User: The target is transcription elongation factor GreA from the Microgenomates group, possibly one domain of it: MDEKVFLTSEGFKKNEEEAETLRKVTRPQVVERLVLARSQGDLSENNEYAAARDQLAFLDGRLEELEDLISRAKIVDKSHGSCGCVGFGCRVTVNNGNADSVFHIVGDWEANPSEKKVSYSSPLGQALLGKKVGEEVNFEAPAGKILYKIINID

The starting minibinder is: SRGRRVLLLFQRLMKEYRIPYDEGFDAMEEIIELIKDDDVDIEELKEILEKYMGGIYEDFVEEFIEEVEQ

Structure prediction before any mutation:
């Protein structure tokens, strides 16, 4: 597998912490529940045992995903201090004529619209990358064109 | 069983909505306790979801409950 996964330093650390917690804390708890459920005697229709098995399978699947992500990750720190423009990892404040919004430019795996985390490779991310404070960006959303003015870059 | 299907549905939707495991873990534990008797009380399930998943995950909660009630 030769695909890179670009992550902010914050995103990489968060994923590492989740993986470590799952390995060291959560998985032992789920295994303990499984062992206890198995010991209750009713082997064929034990809902607690089946649920514990499902929980462990779900946890191991998530842990495998995290470990794969971590092994393929390329951490890209923001470099805006040298050129003062929107880059990977920046928090960009924009104004659409009515309200300010703050977008965090992140990797594809970190994208989350409800947290205003915008993938660097998305149309919006691409439109913002390289821009400076005071520049205007036309972005064509499904609902129509939006004009963003860049107010601040952190 | 219906209880197991409820848990598996919860897990599937967590994955689809990309909810971090630790943010759904407490709800999952309570759901597992709820389904031990294979008689899922929908009102108790709603209380669990509001306690642990409410606010940020309203769309997730709405879809989950809608599918459970089917």
């Amino acid at each position: 597998m030769d695909e890179k996964v670009f992550l902010t330093s914050e995103g990489f650390k968060k994923n590492e912490e989740e993986a470590e917690t799952l390995r060291k804390v959560t998985r032992p708890q789920v295994v303990e529940r499984l062992v206890l459920a198995r010991s209750q005697g009713d082997l064929s229709e034990n809902n607690e045992y089946a649920a514990a098995r499902d929980q462990l399978a779900f946890l191991d699947g998530r842990l495998e995903e995290l470990e794969d992500l971590i092994s393929r990750a390329k951490i890209v720190d923001k470099s805006h201090g040298s050129c003062g423009c929107v880059g990977f990892g920046c928090r960009v404040t924009v104004n659409n004529g009515n309200a300010d919004s703050v977008f965090h430019i992140v990797g594809d795996w970190e994208a989350n619209p409800s947290e205003k985390k915008v993938s660097y490779s998305s149309p919006l991310g691409q439109a913002l990358l390289g821009k400076k404070v005071g520049e205007e960006v036309n972005f064509e959303a499904p609902a129509g064109k939006i004009l963003y003015k860049i107010i601040n870059i952190d | 069983s219906r209880g197991r299907r409820v848990l598996l549905l919860f897990q599937r939707l967590m994955k689809e909505y990309r909810i971090p495991y630790d943010e759904g873990f407490d709800a999952m534990e309570e759901i597992i306790e709820l389904i031990k008797d294979d008689d899922v009380d929908i009102e108790e399930l709603k209380e669990i979801l509001e306690k642990y998943m409410g606010g940020i995950y309203e769309d997730f909660v709405e879809e989950f409950i809608e599918e459970v009630e089917q």

Reply: The structures and binding changes discussed here are computed, and no measurement has confirmed them.

User: Take R to M at position 18, I to A at 35 and K to R at 36. The binder's R18 grazes the target's W109 and A111, I35 grazes N47 and A51, and K36 pairs with E48 near R33. Would this strengthen the grip?

Reply: No, predicted binding is much weaker, with no reliable pose. The three effects cannot be separated, and the starting design remains the reference.

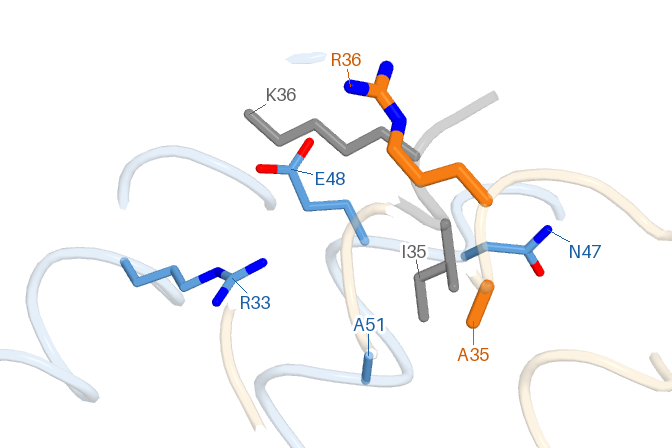
K to R at 36 and I to A at 35 (old side chains gray, new orange) near target R33, N47, E48 and A51 (blue). In every panel, a dashed line is a polar contact in that particular model; the text counts only contacts that most of the models share.

User: Would R to L at position 18 with D to Y at 38 improve on the reference? D38 only brushes the target's N47.

Reply: No, it is a large predicted setback, with no dependable placement. Such light original contacts do not explain the loss.

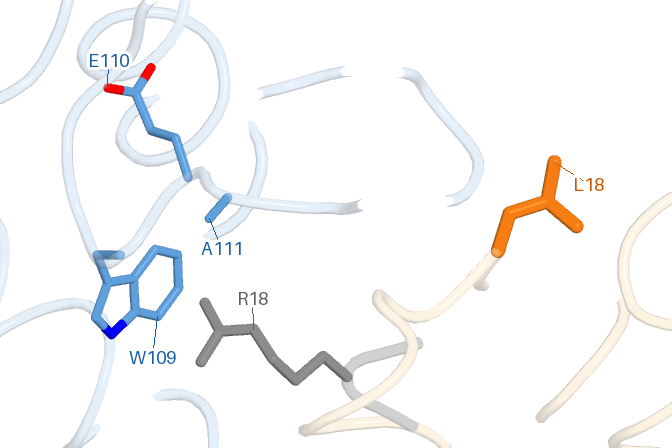
R to L at 18, with target W109, E110 and A111.

User: What's the verdict on M to Y at position 14, K to R at 15 and D to I at 38? M14 rests on the target's F58, and K15 forms a salt bridge with E65.

Reply: Unfavorable: much weaker predicted binding and an uncertain pose. Arginine keeps the charge, so tyrosine's bulk or the lost aspartate may matter more.

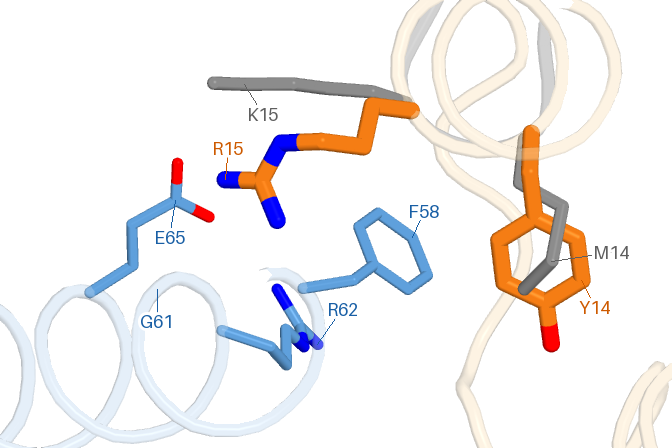
M to Y at 14 and K to R at 15, with target F58, R62 and E65.

User: Would R to V at position 18 and I to S at 35, both in light contact with the target, tighten the grip?

Reply: No, the predicted grip weakens sharply, and no pose is convincing. Serine might destabilize the binder's second helix, but its effect is not isolated.

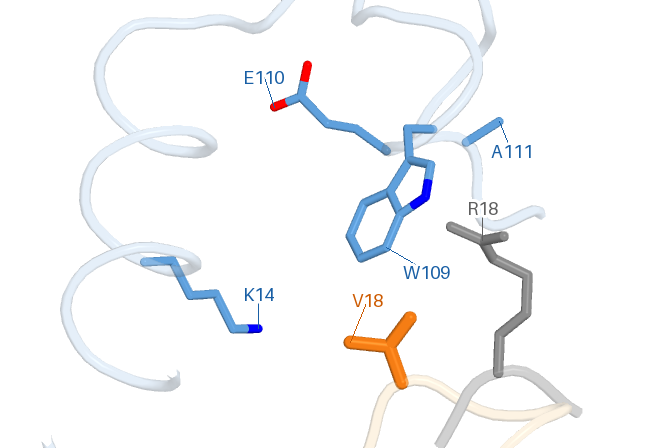
R to V at 18, with target K14, W109, E110 and A111.

User: Would M to H at position 28 with I to N at 35 be an improvement? M28 lies against the target's F58.

Reply: No, it is a major computed setback, without a trustworthy pose. Both substitutions make hydrophobic positions polar, which could harm packing.

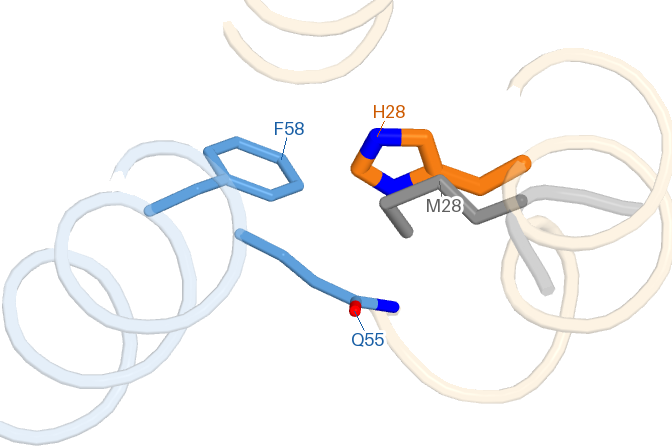
M to H at 28, with target Q55 and F58.

User: How about S to R at position 1, R to Y at 18 and Y to I at 21? S1 hydrogen-bonds to the target's N47. Y21 makes a backbone hydrogen bond to E18 and contacts L22, T26, F58, L59 and R62.

Reply: Unfavorable: predicted binding drops steeply, and the pose is unresolved. Every mutant replacing R18 has fared badly, though none changes it alone.

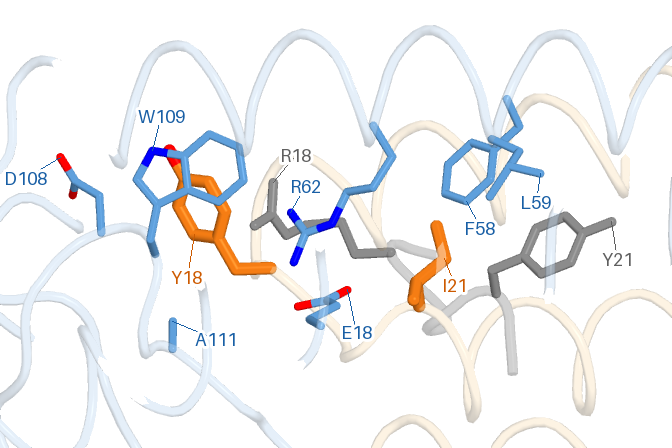
Y to I at 21 and R to Y at 18, with target E18, F58, L59, R62 and W109.

User: Would Q to F at position 11 and D to T at 22 strengthen the grip? Q11 touches the target's F58, and D22 sits near its E18.

Reply: Yes, predicted binding strengthens, making this mutant the reference. F11 lies against the target's D54, Q55 and F58, while T22 meets T21, though the binder's S1 loses its hydrogen bond. Broader aromatic packing and relief of repulsion between two acids may both help.

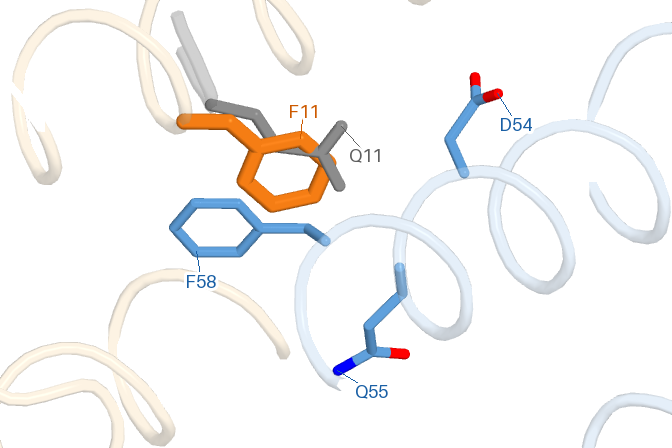
Q to F at 11, with target D54, Q55 and F58.

User: Would L to K at position 7 with F to E at 25 beat that reference? L7 contacts the target's A51, and F25 its T26.

Reply: No, it is a large predicted setback, with no settled pose. Charged groups probably suit these close packing sites poorly.

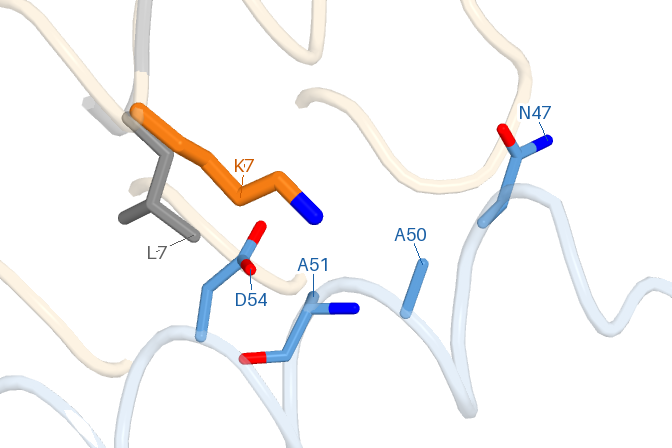
L to K at 7, with target N47, A50, A51 and D54.

User: What's the verdict on L to F at position 8 and I to T at 32? L8 leans on the target's D54, and I32 on A51 and Q55.

Reply: Unfavorable: far weaker modelled binding and no reliable placement. Phenylalanine may crowd its site, or threonine may offer too little nonpolar surface.

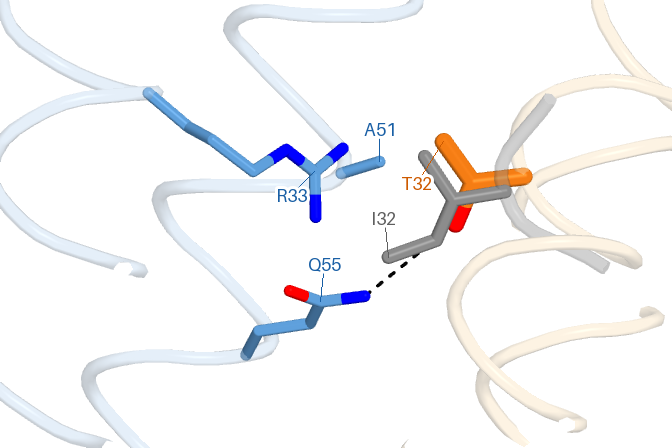
I to T at 32, with target R33, A51 and Q55.

User: Would M to T at position 28 and E to D at 43 strengthen the grip? M28 contacts the target's F58, while E43 has no lasting contact.

Reply: No, the predicted grip weakens. T28 touches the target's Q55 instead of F58, and the binder's M14 and Y21 lose F58 and R62, respectively. Threonine may be too short to support this cluster, although D43 could contribute.

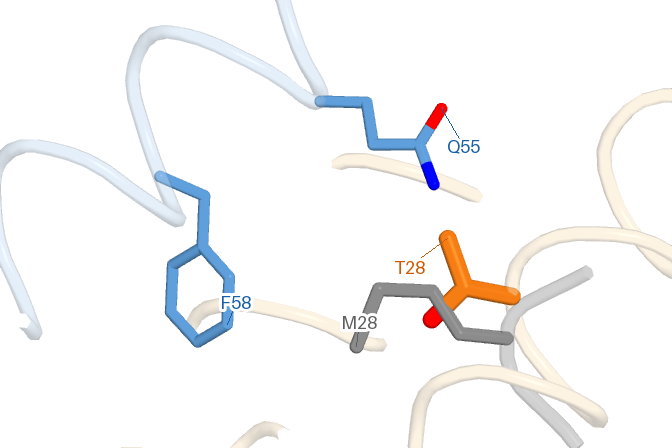
M to T at 28, with target Q55 and F58.

User: Would F to W at position 11 with M to K at 14 improve things? Both residues touch the target's F58, and F11 also meets D54 and Q55.

Reply: No, the predicted setback is large and the pose uncertain. A bigger ring or a new charge could disrupt the packing around F58.

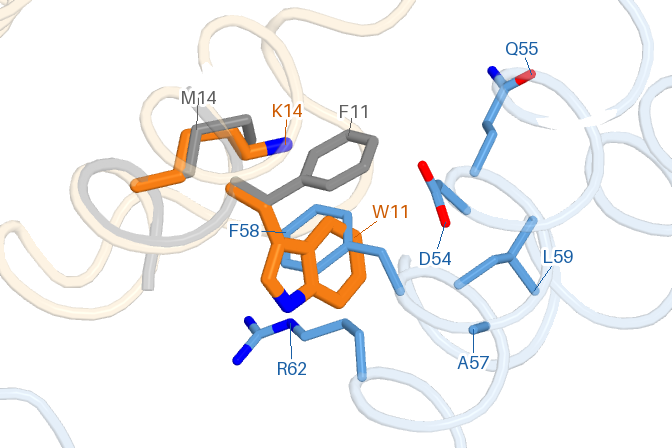
F to W at 11 and M to K at 14, with target D54, Q55, F58 and L59.

User: How about F to Y at position 11, on that same patch, with R to F at 18? In the reference, R18 hydrogen-bonds to the backbone of the target's W109.

Reply: Unfavorable: much weaker computed binding, with no credible pose. Phenylalanine cannot make that side-chain bond, and tyrosine's hydroxyl may fit poorly.

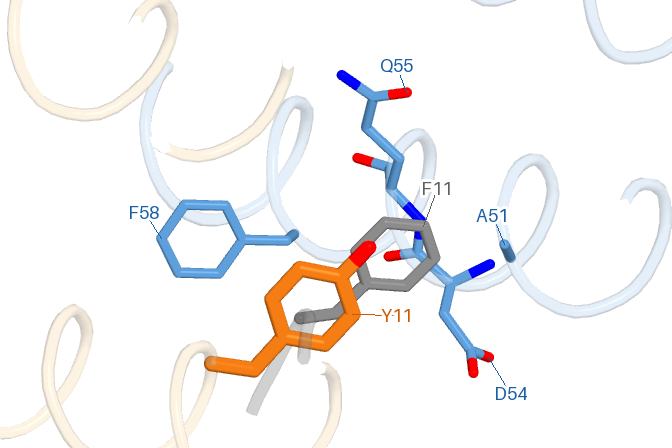
F to Y at 11, with target A51, D54, Q55 and F58.

User: Would M to E at position 28 and Y to A at 52 tighten the grip? M28 contacts the target's F58, while Y52 makes no persistent contact.

Reply: No, predicted binding weakens greatly, leaving the pose in doubt. Glutamate beside F58 is a plausible cause, as all replacements tried at 28 are more polar than methionine.

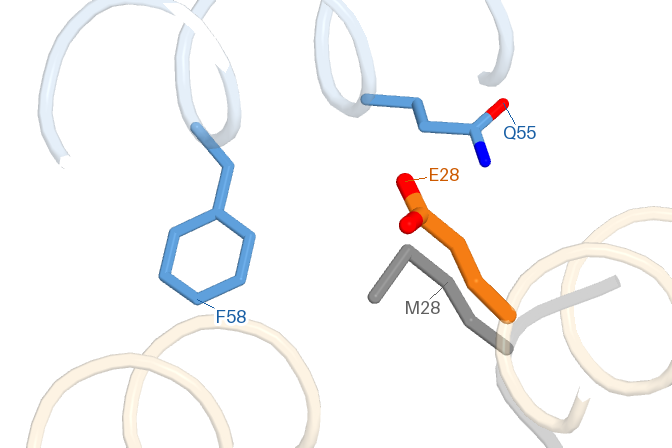
M to E at 28, with target Q55 and F58.

User: Would Y to H at position 17 with I to A at 32 improve on the reference? Y17 has no stable target contact, while I32 meets A51 and Q55.

Reply: No, it is a predicted setback. H17 makes no stable contact either, and A32 only skims the target's R33 and A51. The binder's Y21 gains a hydrogen bond to Q55's backbone and F25 reaches Q29 and V30, but these apparently cannot offset thinner packing at 32.

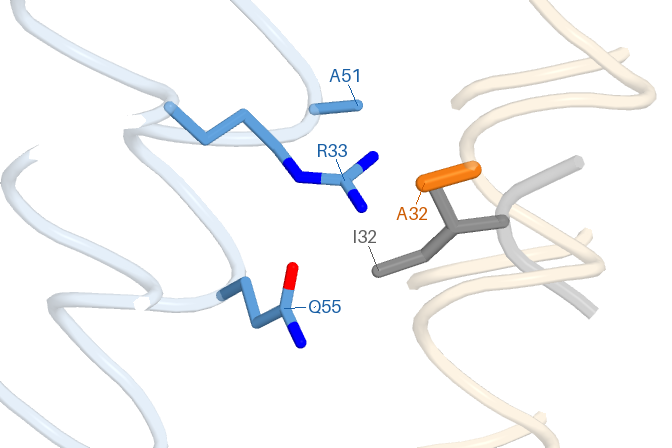
I to A at 32, with target R33, A51 and Q55.

User: What's the verdict on P to N at position 20, Y to A at 21 and D to E at 59? P20 brushes the target's E18 and R62, Y21 contacts E18, L22, T26, F58, L59 and R62, and D59 brushes S114.

Reply: Favorable: stronger predicted binding, so this mutant becomes the reference. N20 rests against the target's E18, A21 keeps only the backbone bond to E18 and contact with L22, and E59 skims P113 and S114. The binder's T22, F25 and M28 gain the target's L22, V30 and L59, respectively. Removing the ring may let the second helix settle closer, though isoleucine at 21 fared badly with different partners and no substitution is isolated.

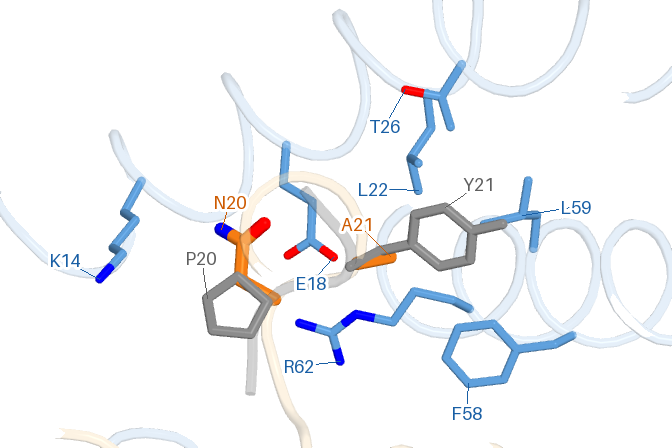
Y to A at 21 and P to N at 20, with target E18, L22, T26, F58, L59 and R62.

User: Would G to A at position 24 and Y to E at 52 strengthen the grip? Neither residue steadily touches the target.

Reply: Yes, predicted binding strengthens, and this mutant is the new reference. Contacts do not explain it: neither new residue engages the target, the binder's R4 nears the like-charged R53, and K36 loses packing against E48. Alanine might stabilize the second helix better than glycine.

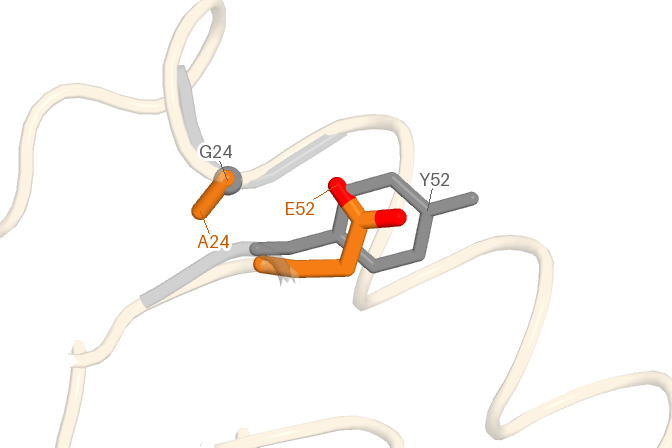
G to A at 24 and Y to E at 52, with no target residue close enough to draw.

User: Would R to N at position 4 with M to W at 14 be an improvement? R4 forms a salt bridge with the target's D54 near R53, and M14 rests on F58.

Reply: No, it is a large predicted setback, with no dependable pose. Asparagine gives up the salt bridge, and tryptophan may fit beside F58 less well than flexible methionine.

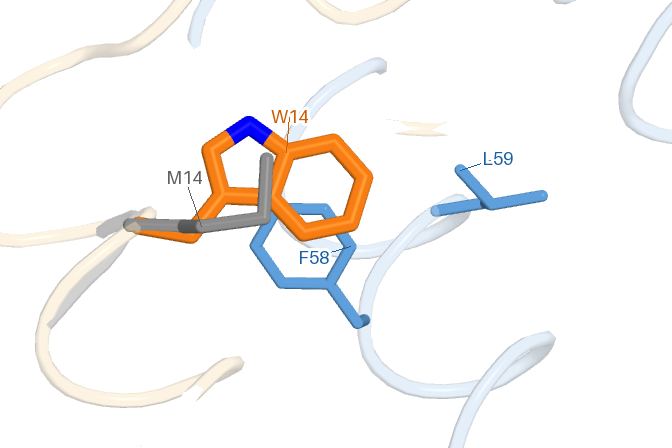
M to W at 14, with target F58 and L59.

User: Which design is best overall, and what does this target want?

Reply: The best carries F11, N20, A21, T22, A24, E52 and E59. It is predicted to bind far better than the start, with a confidently modelled interface: SRGRRVLLLFFRLMKEYRINATEAFDAMEEIIELIKDDDVDIEELKEILEKEMGGIYEEFVEEFIEEVEQ

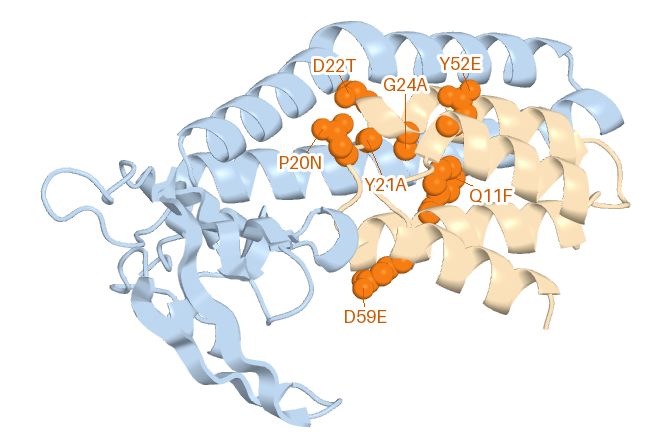
The final complex, target pale blue and binder pale orange, with side chains that differ from the start as orange spheres.

The predictions favor a hydrophobic core on the target's helical face: binder F11, M14 and M28 around F58, L7 and I32 on A51, L8 against D54, and F25 on T26 and V30. They favor small, neutral residues at binder positions 20 to 22, near the target's E18 and L22, and alanine at 24.

Around this core, they favor salt bridges from binder R4, E23, E29 and K36 to target D54, K14, R33 and E48, respectively. Binder R18, I56 and E59 add contacts with target W109, E115 and P113.

The predictions disfavor polar or smaller residues in the core, bulkier rings at 8, 11 or 14, and replacing R18 or I35. Every mutant combines substitutions, so each preference for a single position remains an inference.